Reshaping a minibinder against a YhcH/YjgK/YiaL family protein

The surface this binder covered was a patchwork of beta strands and loops on a YhcH/YjgK/YiaL family protein from an unclassified Acidobacteriota bacterium. The 76-residue binder laid its first helix across the loops and ran a long loop of its own beside the strands. All structures and binding effects described here were predicted, not measured.

The target sequence, possibly one domain of the protein: MIFDTFTHAPAYFAGDWWREVLAFAAAARPDLPVGERPIRGQDMFVKILDFTTSPPEAAVLESHRVYADVHVVLDGREAIRVWPAEELSPCQAYDADRDVILYEPPAVAPVVLDLRPGHFVVFQPQDAHMPALSAGAPARVRKLVFKVATRLFTAEPR

The starting binder: NEKEERAAELRRKINYIFRLIIRAFLAKKRGQSVENRDEDDEGFGGTDEDFVEYILSLLRELREVIEQLIETLESE

The predicted pose of the binder on its target:
């Protein structure tokens, strides 16, 4: 898991895919229409979201296998709870069609992120995350979630 | 044991389905779609009939999971 400001973001990855993520995020306005857009074929796409944050009782704890996530808040504020996926018990077998593993969330999270404009977070397959939580009262959030094929992060061993 | 692990997994799935039901009712109350990247993005963008159909699909899944739990607990 990586959580940092956009000021530091360029230093994290050298690939062209990362520059594309940062360029898209920098150009995105809060009024960008909701939906899903390809960026690099099936290797990378972005979901554009507009939602109201939820209490923990209505939140979903998940991880992925094929794609890593890059989360960028355009407007608003959300809390995200994070666990190492290996510490969790799945609710069902891996859903390959959705690329998701779902978990019953423990009462206490070892990491709680306060994600705001100017931040980014990277979740890899080992990072189980429960996003879209209210940091206080329910709040409207405009958000980008980049889905990045894991092979773009991980160099093959030689 | 394997039976106990399967039963625990099924109980967790029951709890997950309840979370989806709660989220769906909250979104409906606010006139919003269900927001989860790995969920149906079309949740409440449509009619009241679409919301009812979504809830029914969750309830049918819940019934099936309950049946599987019963079968698991009855097995040897």

Each variant was built on the best design so far and compared with it. Replacements always refer to the binder.

The first variant changed Arg30 to His and Asp40 to Asn. Arg30, in the first helix, rested on the target's Thr52, while Asp40, in the loop, had no lasting contact. Checked computationally, the pair looked like an upgrade, and both were kept. His30 stayed on Thr52, and Asn40 hydrogen-bonded to the target's Glu62 and touched Val100. The binder's Asp41 and Glu42 also gained salt bridges to the target's Lys47 and Arg98. A neutral amide can donate a hydrogen bond to a glutamate that an aspartate would repel, which may have settled the loop.

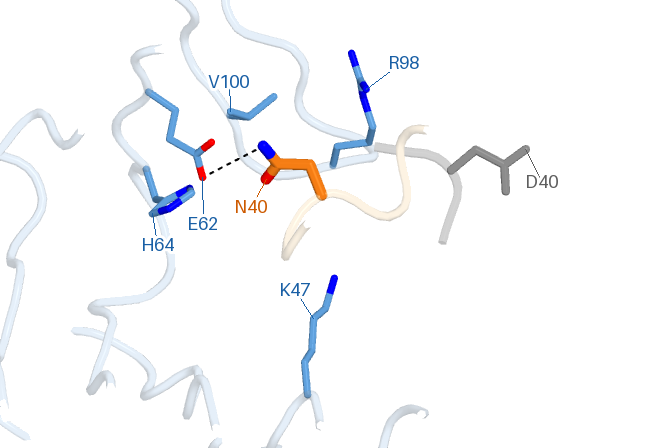
Asp40 to Asn near the target's Lys47, Glu62 and Arg98, with the old binder laid onto the new pose, the old side chain gray, the new one orange and target residues blue. These views use one predicted model apiece and draw its polar contacts as dashes; only those that persist from model to model count as bonds in the text.

Next came Val34 to Gln, Arg37 to Tyr and Phe44 to Pro, all in the loop. Of the old residues, only Arg37 reached the target, grazing Leu49, Asp50 and Phe51. Introducing these replacements raised the predicted affinity, and they were carried forward. Tyr37 settled against the target's Phe51, while Gln34 and Pro44 made no regular contact. Aromatic packing was a plausible gain, though proline may also have stiffened the loop.

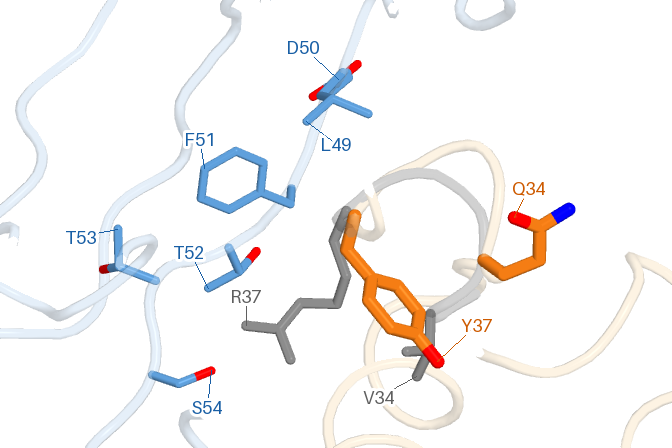
Arg37 to Tyr and Val34 to Gln, with the target's Leu49, Asp50 and Phe51.

Arg12 to Asn was then paired with Tyr37 to Phe. Arg12, in the first helix, lay against the target's Ser89, Cys91 and Glu104 and hydrogen-bonded to the backbone of Pro90; Tyr37 leaned on Phe51. With these changes, the modelled binder held the target far less firmly. Asn12 no longer reached Ser89 or Pro90, and Phe37 only brushed Phe51. Either the arginine's length or the tyrosine's hydroxyl could have been missed.

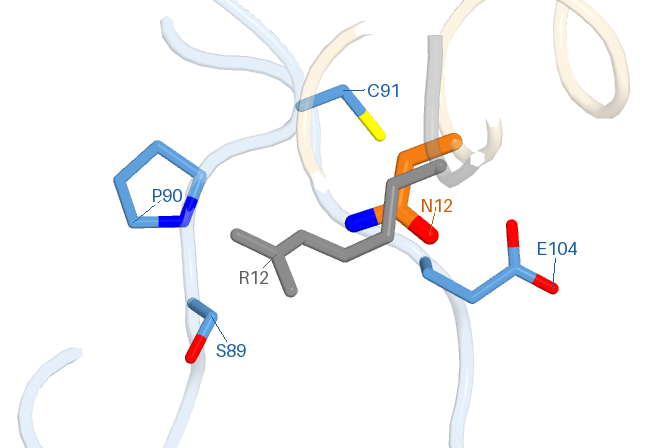
Arg12 to Asn, with the target's Ser89, Pro90, Cys91 and Glu104.

Another variant took Arg23 to Met and Asn36 to His. Arg23 touched the target's Ala58 from the helix, and Asn36 hydrogen-bonded to the backbone of Asp50, including through its own backbone. The prediction suggested a much less potent binder, with no reliable placement on the target. Perhaps the bulkier histidine disturbed the pairing with that strand, but Met23 may have contributed.

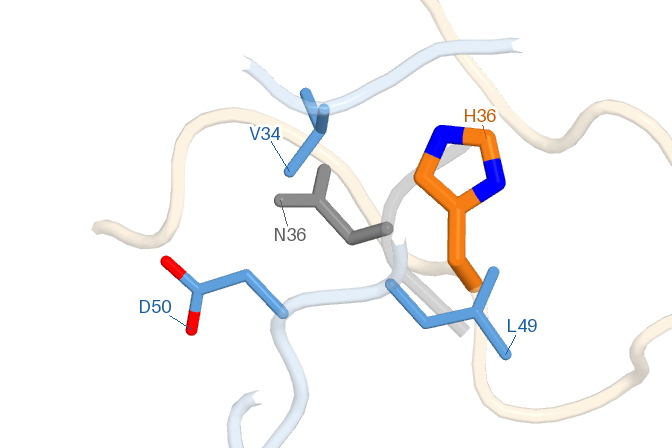
Asn36 to His, with the target's Val34, Leu49 and Asp50.

The binder was next altered by Ile22 to Ala and Glu35 to Ala. Ile22, in the helix, met the target's Ala58, and Glu35, in the loop, skimmed Val34, Ile48 and Leu49. The computed grip stayed about as it was, and neither replacement was kept. The alanines made much the same contacts, suggesting that neither larger side chain had added much.

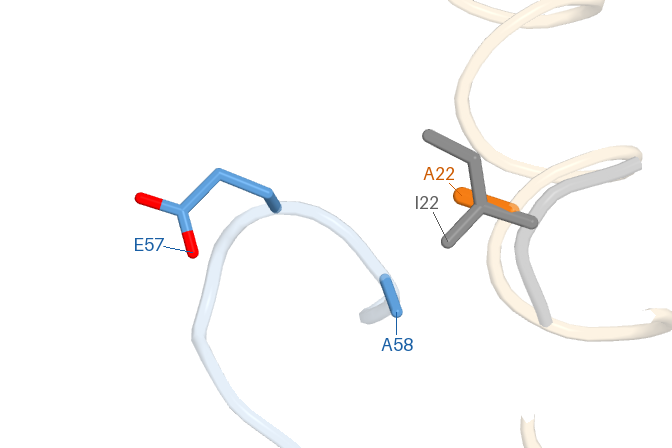
Ile22 to Ala, with the target's Glu57 and Ala58.

Ile22 to Lys followed, together with Gln68 to Glu. Ile22 still sat on the target's Ala58, while Gln68, in the second helix, had no regular contact. For predicted binding, the pair was beneficial, and it became the best design so far. Lys22 remained on Ala58, Glu68 stayed off the target, and the backbone of the binder's Asn40 gained a hydrogen bond to the target's Arg98. Lysine might suit the nearby acidic Glu57, but no salt bridge appeared, and the contacts offered no clear explanation.

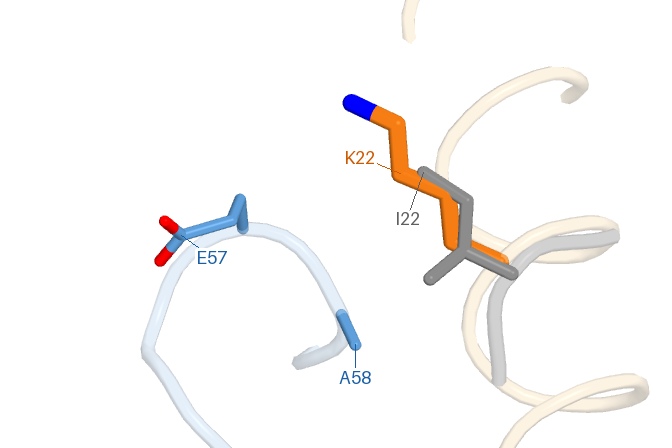
Ile22 to Lys, with the target's Glu57 and Ala58.

The next variant changed Leu26 to Ala and Asn40 to Glu. Leu26, in the helix, covered the target's Pro55, and Asn40 now hydrogen-bonded to Glu62, Lys147 and Arg98. In the calculation, this looked like a major downgrade. Ala26 lost hold of the target, and Glu40 gave up the bonds to Glu62 and Lys147 while putting a negative charge beside Glu62. Lost nonpolar packing and charge repulsion were both likely costs.

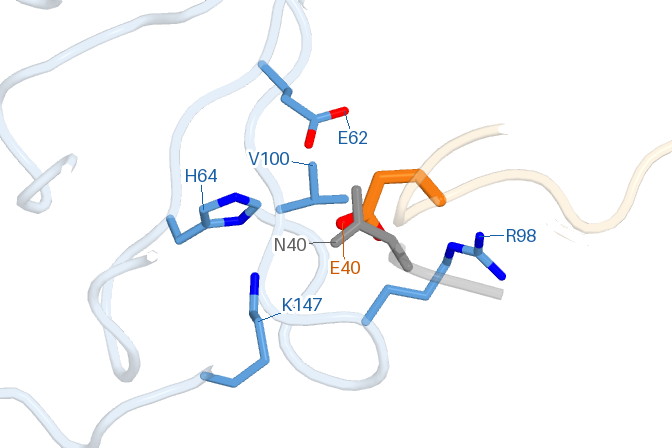
Asn40 to Glu, with the target's Glu62, His64, Arg98 and Lys147.

Lys22 to Leu, His30 to Tyr and Glu35 to Ser came together. Lys22 touched the target's Ala58, His30 touched Thr52, and Glu35 made only glancing contact. Introducing them sharply lowered the expected affinity. Leu22 added contact with the target's Glu57, Tyr30 with Pro138, and Ser35 hydrogen-bonded to the backbone of Asp50. However, the binder's Gln32 and Asn36 lost bonds to that same backbone, so the new contacts may have displaced more useful ones.

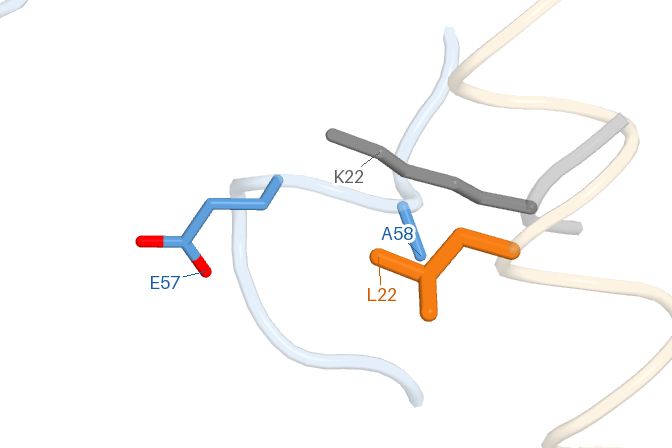
Lys22 to Leu, with the target's Glu57 and Ala58.

Glu9 to His was tried with Asn40 to Val. Glu9, early in the helix, skirted the target's Pro90 through Ala93, and Asn40 bonded to Glu62, Lys147 and Arg98. With this pair, the binder was predicted to hold on much less firmly. His9 remained peripheral, while Val40 pressed against Glu62 and Val100 without the hydrogen bonds. Valine has no polar side-chain group, which probably suited this charged patch poorly.

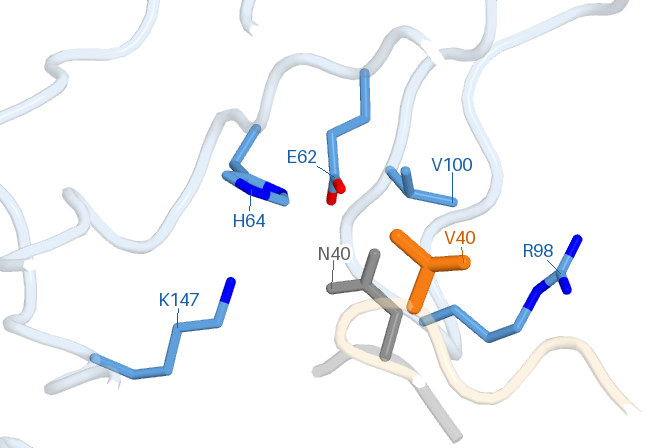
Asn40 to Val, with the target's Glu62, Arg98, Val100 and Lys147.

Then came Tyr16 to Glu and Lys22 to Met. Tyr16 reached from the helix onto the target's Val60, Cys91 and Leu102, and Lys22 onto Ala58. The model indicated a far less potent binder and settled on no trustworthy pose. Putting a charge where an aromatic ring had covered nonpolar residues was the likelier cause, though it was not tested alone.

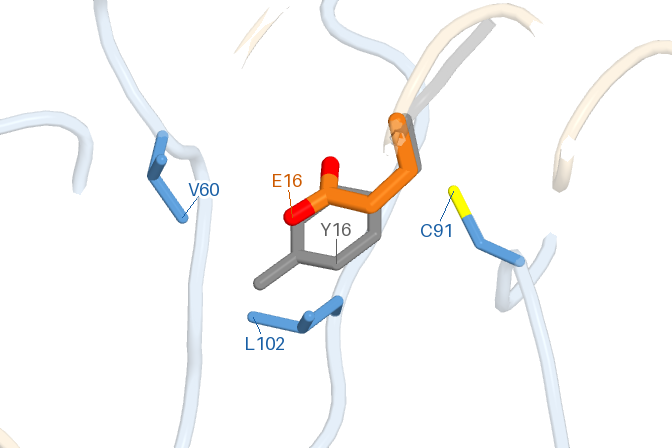
Tyr16 to Glu, with the target's Val60, Cys91 and Leu102.

The binder was also altered by Arg19 to Tyr and Asp38 to Leu. Arg19, in the helix, hydrogen-bonded to the backbone of the target's Pro56 and Ala59 and lay along Glu57 and Pro105. Asp38, in the loop, just reached Lys47 and Leu49. The predicted grip loosened greatly, and no dependable complex emerged. Tyrosine probably could not mimic arginine, whose tip can donate hydrogen bonds to several backbone carbonyls at once.

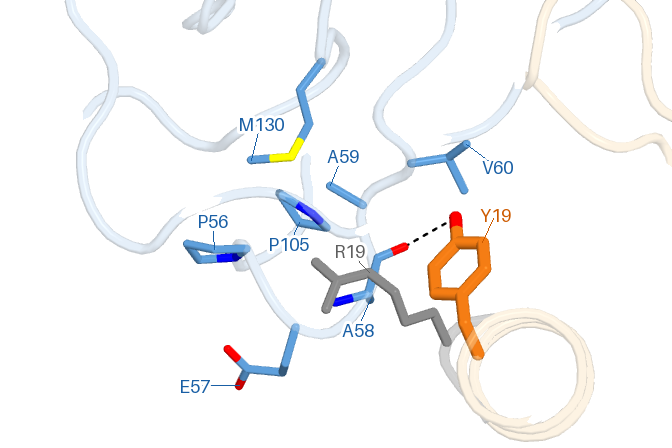
Arg19 to Tyr, with the target's Pro56, Glu57, Ala59 and Pro105.

Lys22 to Ala accompanied Asn40 to Gln. Lys22 rested on the target's Ala58, and Asn40 linked Glu62, Lys147 and Arg98. For computed binding, the combination was detrimental. Ala22 still met Ala58, and Gln40 bonded to Lys147 and Arg98 but not Glu62. The binder's Glu39 also lost its hydrogen bond to the target's His64. The longer amide may have fitted less well, though removing the lysine could also have mattered.

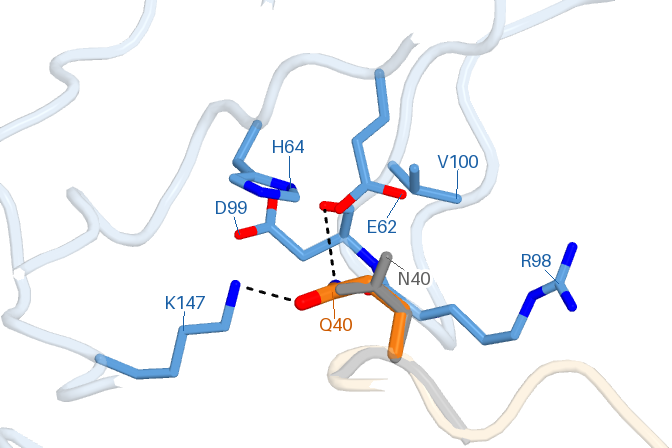
Asn40 to Gln, with the target's Glu62, His64, Arg98 and Lys147.

Another variant combined Arg12 to Gln with Glu35 to Ala. Arg12 spanned the target's Ser89, Pro90, Cys91 and Glu104, whereas Glu35 hardly engaged it. Checked by computation, this looked like a large downgrade. Gln12, like Asn12 earlier, kept only Cys91 and Glu104, and Ala35 just brushed Asp50. Since Ala35 had been tolerated in an earlier variant, suspicion fell mainly on losing the arginine.

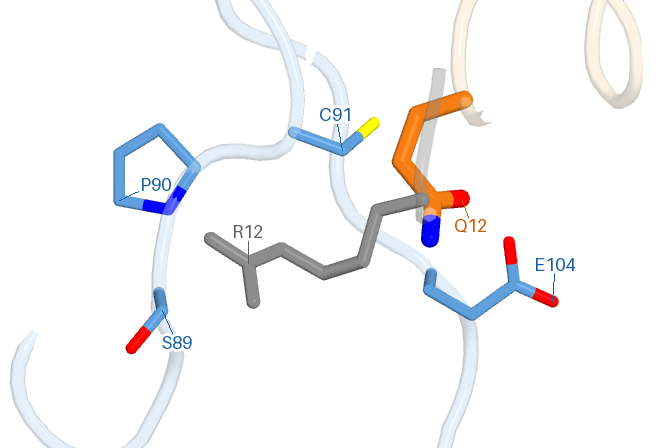
Arg12 to Gln, with the target's Ser89, Pro90, Cys91 and Glu104.

Glu9 to Arg and Leu20 to His both lay in the first helix, where Glu9 grazed the target's Pro90 through Ala93 and Leu20 grazed Val60. Introducing them lowered the predicted affinity steeply. Arg9 scarcely met Cys91, and His20 moved against Val60. Farther away, the binder's Gln32 lost its bonds to the target's Asp50 and Thr52, and Tyr37 left Phe51. The binder may have shifted, but the local contacts did not explain why.

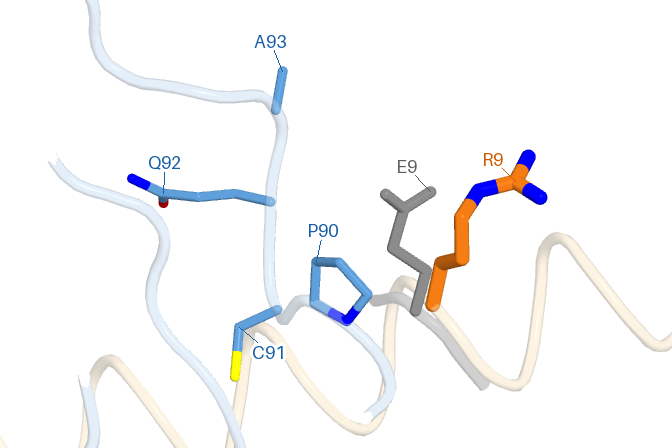
Glu9 to Arg, with the target's Pro90, Cys91, Gln92 and Ala93.

Next were Arg19 to His, Glu35 to Gln and Glu42 to Asp. Arg19 held the backbone of the target's Pro56 and Ala59, Glu35 was marginal, and Glu42 formed a salt bridge with Arg98. With these replacements, the binder was expected to hold the target far less firmly, and its position could not be reliably modelled. His19 and Asp42 were both shorter than the residues they replaced, so either may have fallen short of its partners.

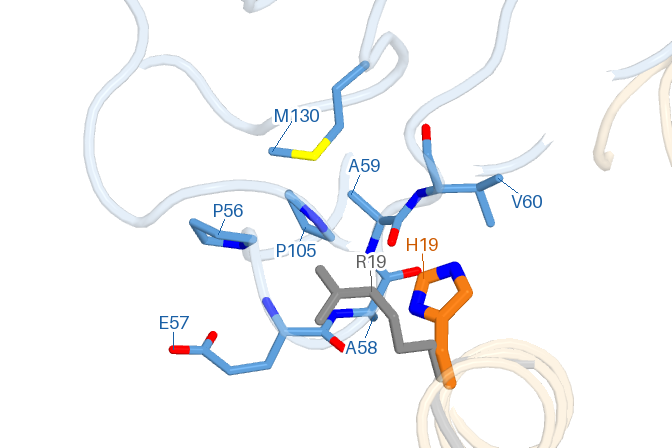
Arg19 to His, with the target's Pro56, Glu57, Ala59 and Pro105.

Glu35 to Ile was paired with Glu39 to Arg in the loop. Glu35 touched the target only lightly. Glu39 formed a salt bridge with Lys147, hydrogen-bonded to His64 and lay against Val145, though close to the acidic Glu62 and Asp69. The prediction pointed to a much less potent binder. Ile35 made no lasting contact, and Arg39 only skimmed the target's Lys47 and Arg98. Reversing the charge apparently forfeited the Lys147 pairing without winning over the acidic neighbors.

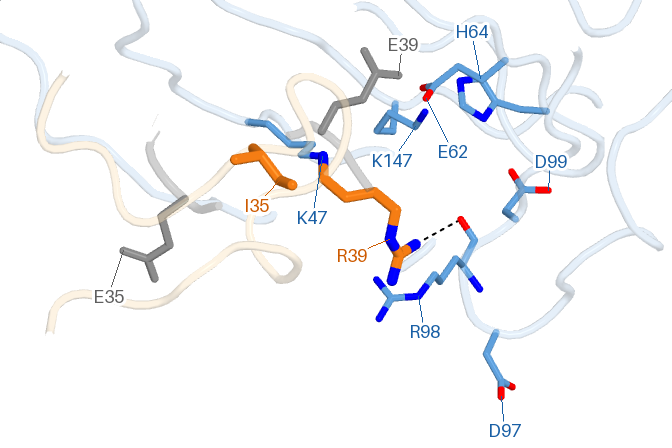
Glu39 to Arg and Glu35 to Ile, with the target's Lys47, Glu62, His64, Arg98 and Lys147.

The binder was then altered by Asn15 to Arg, Arg19 to Val and Asp38 to Asn. Asn15 hydrogen-bonded from the helix to the target's Glu104, Arg19 to the Pro56 and Ala59 backbone, and Asp38 sat lightly on Lys47 and Leu49. The modelled grip loosened drastically. Arg15 gained a salt bridge with Glu104 and Asn38 stayed marginal, but Val19 touched only Ala58. The lost backbone bonds probably outweighed the new bridge, consistent with the other variants lacking Arg19.

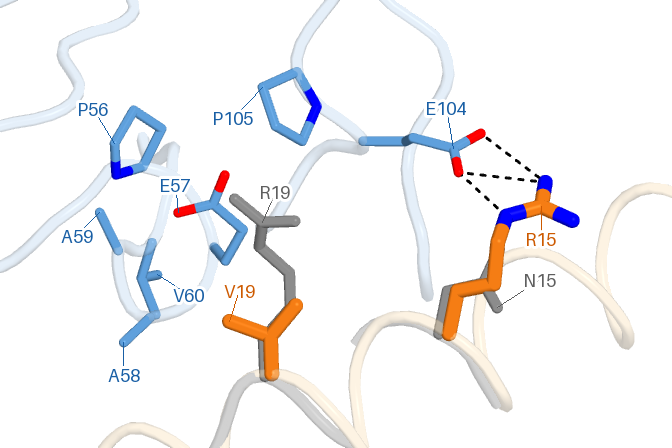
Arg19 to Val and Asn15 to Arg, with the target's Pro56, Ala58, Ala59 and Glu104.

The best design overall carried Ile22 to Lys, Arg30 to His, Val34 to Gln, Arg37 to Tyr, Asp40 to Asn, Phe44 to Pro and Gln68 to Glu. It was predicted to bind far better than the start, with a confidently modelled interface.

Its sequence: NEKEERAAELRRKINYIFRLIKRAFLAKKHGQSQENYDENDEGPGGTDEDFVEYILSLLRELREVIEELIETLESE

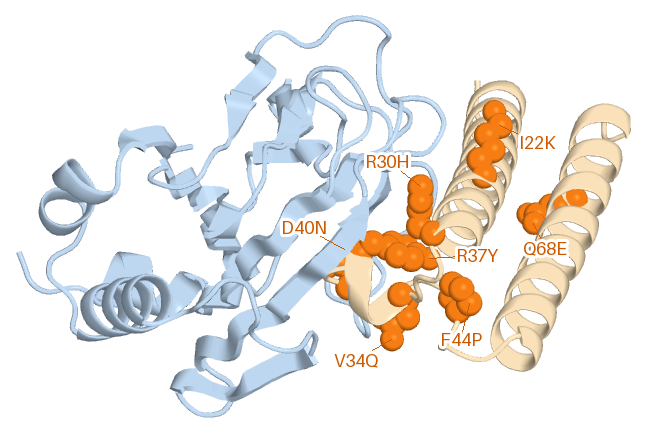
The whole final complex, with the target pale blue, the binder pale orange and side chains that differ from the start as orange spheres.

Because replacements always came in groups, the preferences at single positions remained inferences. On the binder's helix, the predictions favored long arginines at 12 and 19, reaching the target's backbone at Pro90 and at Pro56 and Ala59. They also favored an aromatic Tyr16 over the target's Val60, Cys91 and Leu102, and a nonpolar Leu26 on Pro55.

In the binder's loop, they favored Gln32 and Asn36 bonded to the target's backbone around Asp50, Tyr37 on Phe51, and a short, neutral amide at 40 between Glu62 and Lys147. Acidic side chains at 39, 41 and 42 complemented the target's Lys147, Lys47 and Arg98. The changes to avoid, by these predictions, were shortening the anchoring arginines, putting a charge at 16, making 39 positive or 40 negative, and gaining side-chain contacts at the expense of hydrogen bonds to the target's backbone.